Target, the SWIRM domain of Schizosaccharomyces pombe lysine-specific histone demethylase 2: AAEAARKCNLDPRALESFEQHMLSDRLHDPVVLFHYFQIRNSICWLWIKNPTHAISRVEAQGVCVDRCLFQLASLAYEFLVRYGYINYGCLSFDSSF

Starting antibody Fv: VH: QVQLQESGPGLVKPSETLSLTCTVSGFSVSDYFWHWVRQAPGKGLEWLGVINPDGIANYNTPFTSRLTISVDTSKNQFSLKLSSVTAADTAVYYCARVYTDRLDHWGQGTLVTVSS VL: EIVLTQSPDFQSVTPKEKVTITCRASQSVEKTLHWYQQKPDQSPKLLIKHASTLESGIPSRFSGSGSGTDFTLTINSLEAEDAATYYCQQAYDLPLTFGQGTKLEIK

The site combines hydrophobic residues (W45, L46, V58, V65, F70, F93), charged side chains (K49, R57, E59, R67, D94) and accessible backbone around G62. Binder residues are marked HC (heavy chain) or LC (light chain), and unmarked residues are the target's. Numbering runs sequentially along each chain.

All structures and binding outcomes here are computed, not measured. Each variant is built on and compared with the reference, the best design so far.

## Variant 1: Three loops

HC I56 rests on V65, HC V98 grazes E59, and LC D93 forms a salt bridge with R57 and a hydrogen bond with Q61. How is binding affected by HC I56->L + HC V98->L + LC D93->E?

Prediction: Positively, and this becomes the reference. HC L56 reaches V63 as well as V65, HC L98 grazes V58 and E59, and LC E93 loses both polar contacts. Added packing may outweigh that loss, though no substitution is isolated.

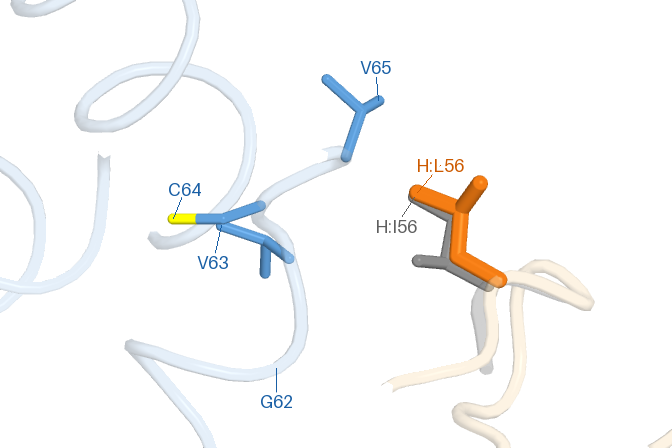
HC I56->L, with the old side chain gray, the new one orange and target residues G62 to V65 blue. The close-ups each come from a single predicted structure, whose polar contacts are dashed; some don't hold up in repeat predictions, and the text doesn't count them.

## Variant 2: Two rings and a glycine

HC F33 lies against L46, E59 and G62, HC D54 touches W45, and LC T32 has no steady partner. Does HC F33->Y + HC D54->G + LC T32->H make a better binder?

Prediction: No, a poorer one. HC Y33 hydrogen-bonds to the E59 backbone and LC H32 to those of S96 and F97, while HC G54 hardly reaches W45. Burying a hydroxyl or losing packing may cost more than these bonds return.

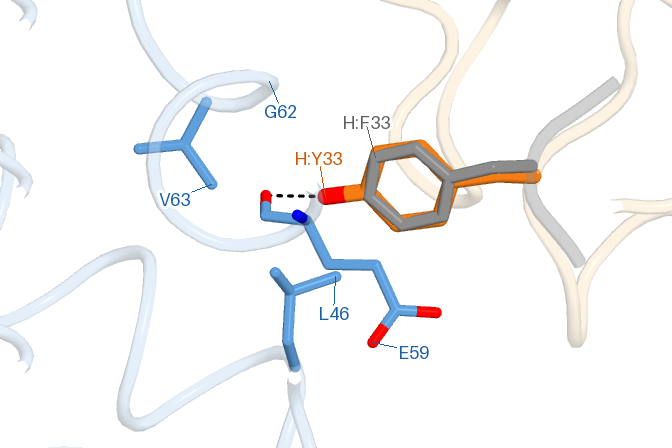
HC F33->Y beside L46, E59 and G62.

## Variant 3: LC position 50

LC H50 contacts F93 and D94. Is LC H50->I a gain-of-binding substitution?

Prediction: No, it loses binding. Isoleucine keeps only F93, although LC K49 now pairs with D94. Histidine, both aromatic and polar, probably suits this mixed surface better.

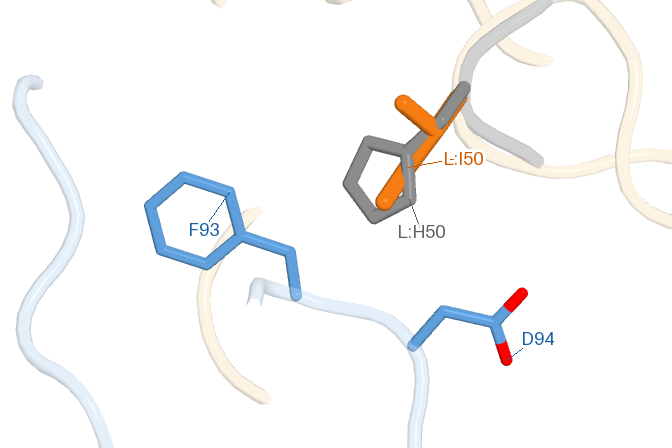
LC H50->I beside F93 and D94.

## Variant 4: Acid length

LC E93 only brushes V58 and Q61. Does LC E93->D weaken or strengthen binding?

Prediction: It strengthens binding slightly and is carried forward. The R57 salt bridge and Q61 hydrogen bond return, as does the bond from the LC Y92 backbone to R57. The shorter acid seems to place its charge better.

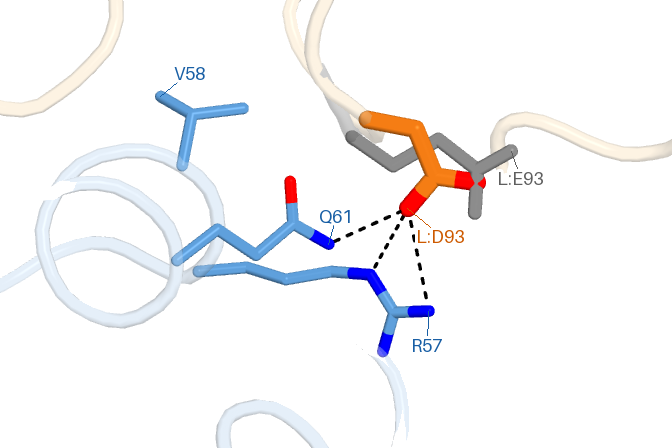
LC E93->D beside R57, V58 and Q61.

## Variant 5: HC position 33

HC F33 spans L46, E59 and G62. Should HC F33->L bind worse than the reference?

Prediction: Yes, far worse. Leucine retains only E59, and nearby contacts with W45 and K49 rearrange. The broad, flat ring probably covers a surface that leucine cannot.

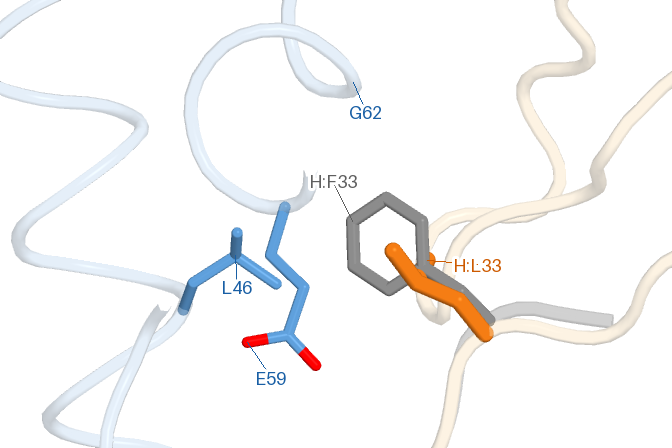
HC F33->L beside L46, E59 and G62.

## Variant 6: Polar to aromatic

HC N58 touches F70, and LC D93 bonds with R57 and Q61. Does HC N58->F + LC D93->Y raise, lower or preserve binding?

Prediction: It lowers binding. HC F58 meets R67 and F70, while LC Y93 merely leans on Q61. The rings may not repay the lost polar interactions, but either substitution could be responsible.

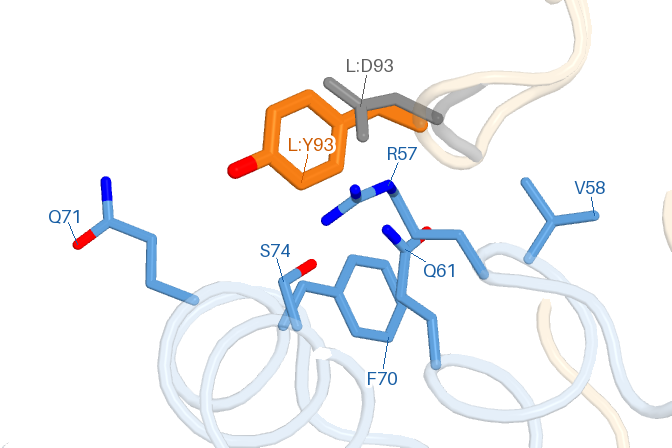
LC D93->Y beside R57, Q61 and F70.

## Variant 7: A hydroxyl

LC Y92 lies against R57 and bonds to it through its own backbone. How does LC Y92->F affect binding?

Prediction: Hardly at all, so the reference stays. Phenylalanine keeps both interactions, suggesting that the hydroxyl is dispensable.

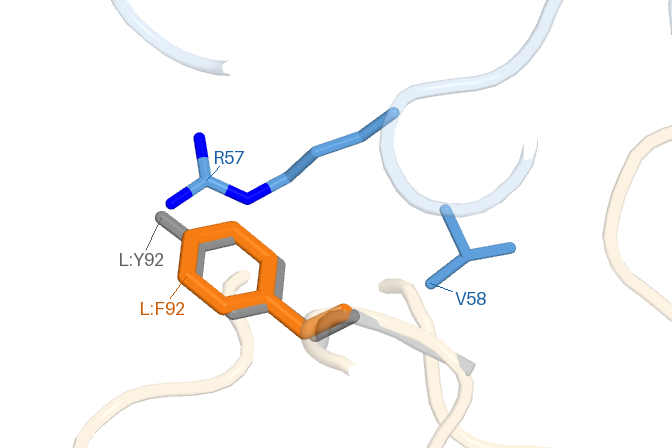
LC Y92->F beside R57 and V58.

## Variant 8: Both CDR2 loops

HC D54 rests on W45, and LC T53 makes no lasting contact. Is HC D54->Q + LC T53->I a better binder than the reference?

Prediction: No, they are on par, and neither substitution is kept. HC Q54 still touches W45 and LC I53 reaches S95, but HC S30 and HC D31 lose their bonds to K49. Gains and losses may cancel.

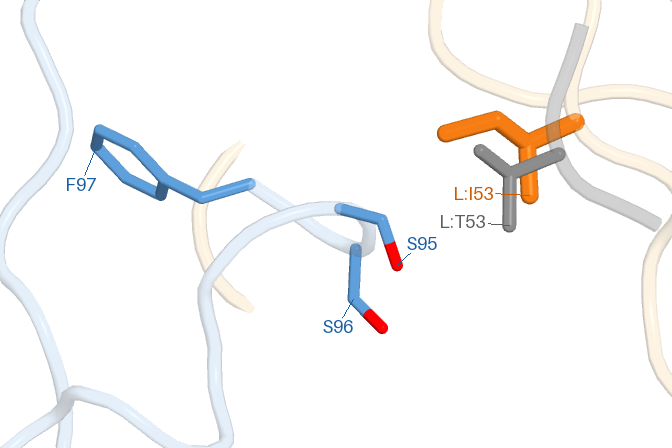
LC T53->I beside S95, S96 and F97.

## Variant 9: Size and charge

HC L56 covers V63 to V65, HC Y99 touches H53, and LC D93 engages R57 and Q61. Does HC L56->V + HC Y99->R + LC D93->W gain binding?

Prediction: No, it is neutral, and the reference stands. HC V56 keeps only V65, HC R99 moves to F93, and LC W93 spreads over Q61, F70, Q71 and S74. Tryptophan's wide footprint may offset the lost salt bridge.

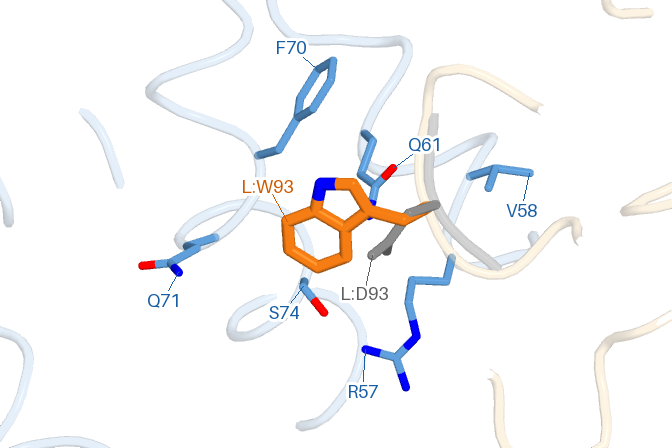
LC D93->W beside R57, Q61, F70, Q71 and S74.

## Variant 10: Both CDR1 loops

HC D31 forms a salt bridge with K49, while LC T32 lacks a stable partner. Does HC D31->S + LC T32->E weaken or strengthen binding?

Prediction: It weakens binding slightly. HC S31 just grazes N50, and LC E32 finds no steady contact. The cost could come from the unreplaced K49 bridge or the added charge.

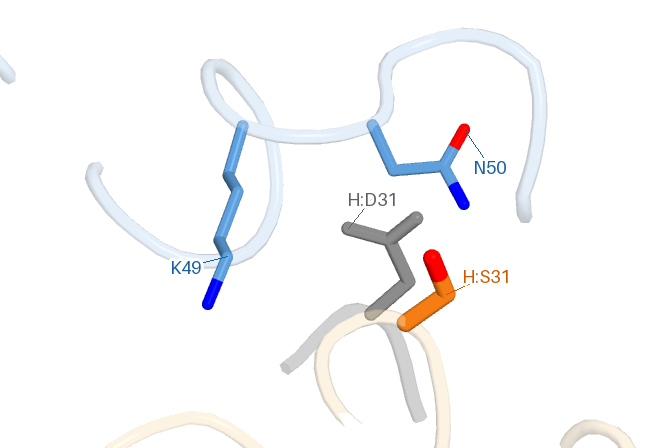
HC D31->S beside K49 and N50.

## Variant 11: Across the HC loops

HC F33 contacts L46, E59 and G62, HC L56 covers V63 to V65, and HC Y99 meets H53. Should HC F33->Y + HC L56->R + HC Y99->F bind worse than the reference?

Prediction: Yes, much worse. HC Y33 bonds to the E59 backbone but leaves G62, HC R56 retains only V65, and HC F99 stays on H53. Likely costs are a charge on a hydrophobic patch and the hydroxyl at HC 33.

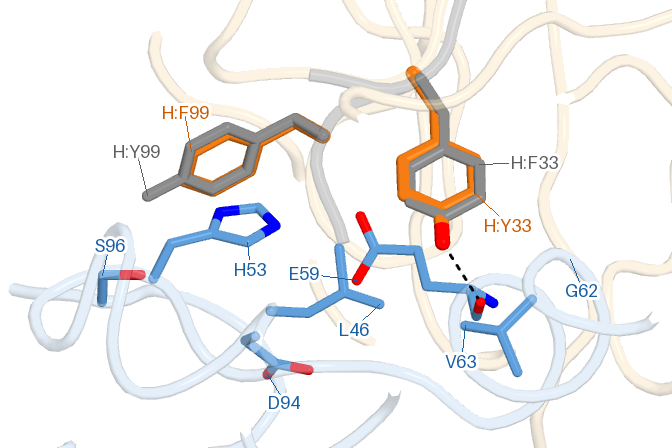
HC F33->Y + HC Y99->F with L46, H53, E59 and G62.

## Variant 12: HC positions 31 and 56

HC D31 pairs with K49, and HC L56 lies along V63 to V65. Does HC D31->S + HC L56->I raise, lower or preserve binding?

Prediction: It raises binding slightly, giving a new reference. HC S31 brushes N50, and HC I56 holds V63 and V65. HC D54 takes over the K49 salt bridge and hydrogen-bonds to W45, which may explain why losing HC D31 is tolerated here.

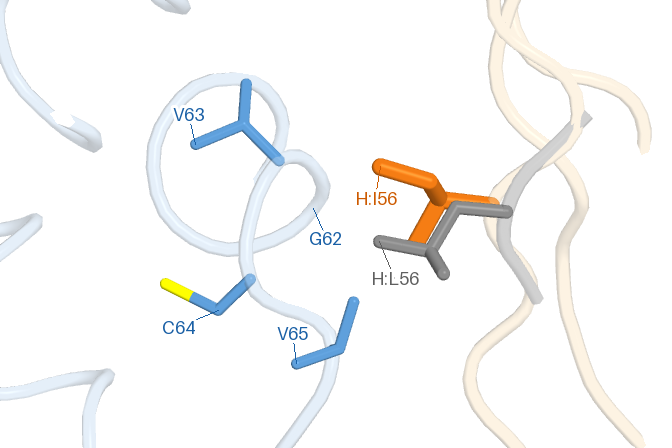
HC L56->I beside V63, C64 and V65.

## Variant 13: Two amides and a leucine

HC D54 bonds with W45 and K49, HC I56 touches V63 and V65, and HC L98 rests on E59. What does HC D54->N + HC I56->L + HC L98->Q do to binding?

Prediction: The effect is negative. HC N54 touches W45 but makes neither bond, HC L56 keeps both valines, and HC Q98 only skims S56, V58 and E59. The missing salt bridge and looser packing are plausible causes.

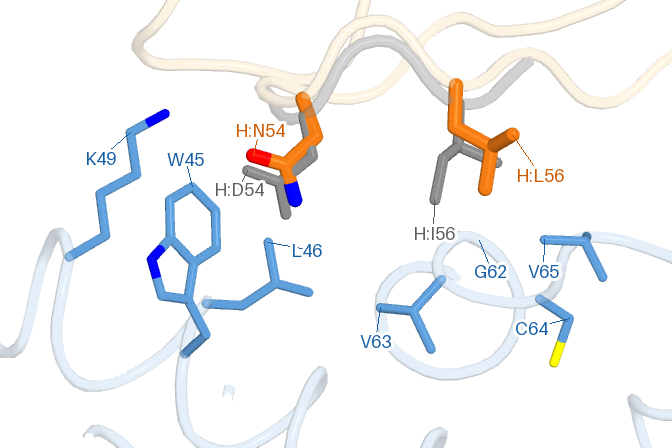
HC D54->N + HC I56->L with W45, K49, V63 and V65.

## Variant 14: Two charged positions

HC R102 hydrogen-bonds to the F93 backbone, and LC E55 has no consistent target contact. Does HC R102->K + LC E55->L make a better binder?

Prediction: No, a comparable one, so the reference stays. HC K102 bonds to the S96 and F97 backbones instead, and LC L55 remains unengaged. One backbone anchor apparently replaces another.

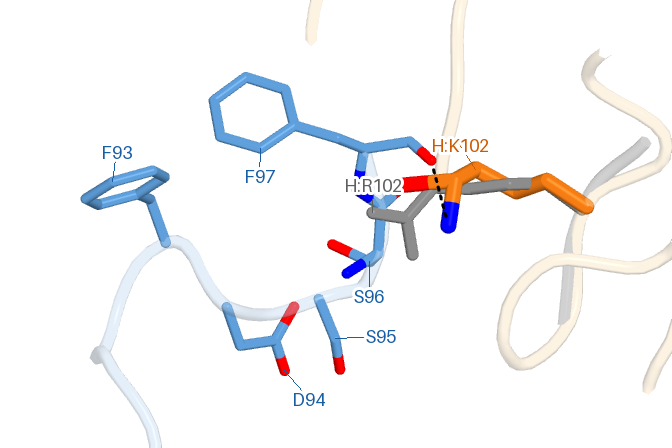
HC R102->K beside F93, S96 and F97.

## Variant 15: Two leucines

HC I56 contacts V63 and V65, while HC N58 touches F70 and hydrogen-bonds to the C64 backbone. Is HC I56->L + HC N58->L a gain-of-binding variant?

Prediction: No, it loses binding. HC L58 meets G62, D66 and F70, but its side chain cannot hydrogen-bond, and HC L56 scarcely reaches the valines. Both losses may contribute.

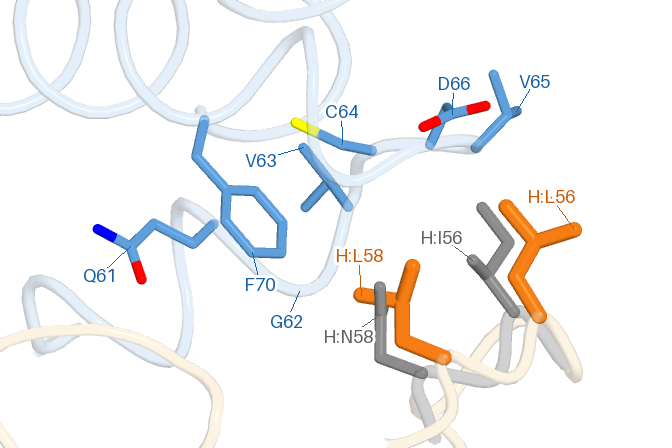
HC I56->L + HC N58->L with G62 to D66 and F70.

## The overall best design

Variant 12 ranks highest: VH: QVQLQESGPGLVKPSETLSLTCTVSGFSVSSYFWHWVRQAPGKGLEWLGVINPDGIANYNTPFTSRLTISVDTSKNQFSLKLSSVTAADTAVYYCARLYTDRLDHWGQGTLVTVSS VL: EIVLTQSPDFQSVTPKEKVTITCRASQSVEKTLHWYQQKPDQSPKLLIKHASTLESGIPSRFSGSGSGTDFTLTINSLEAEDAATYYCQQAYDLPLTFGQGTKLEIK

It differs from the start by HC D31->S + HC V98->L and is predicted to bind far better, with moderate confidence in the modelled interface.

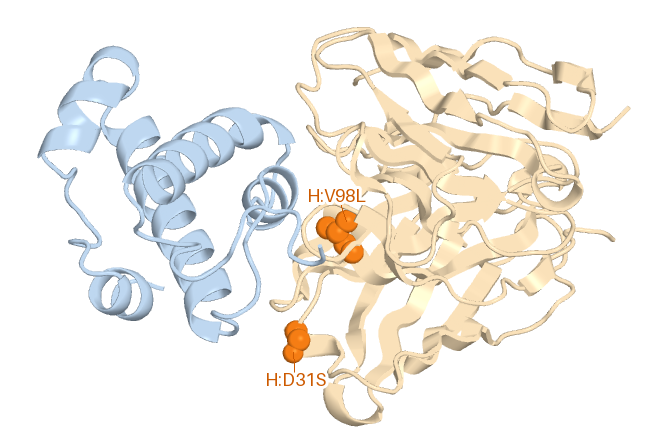
The final complex, with the target pale blue, the binder pale orange and the side chains from HC D31->S + HC V98->L as orange spheres.

## What this target wants

The predictions favor phenylalanine at HC 33, covering L46, E59 and G62, and histidine over isoleucine at LC 50, beside F93 and D94. They slightly prefer aspartate to glutamate at LC 93, facing R57 and Q61. Single substitutions support all three choices.

Combined substitutions suggest, less firmly, branched hydrophobic residues at HC 56 and HC 98, an acid within reach of K49, and asparagine at HC 58 to bond with target backbone. HC N52, HC T100 and LC L94 also support the modelled interface but are untested.

The predictions argue most clearly against leucine at HC 33. Tyrosine there, arginine at HC 56 and hydrophobic replacements at HC 58 appear only in poorer combinations. Avoid judging a substitution by its new contacts alone, since several variants add hydrogen bonds and still lose predicted binding.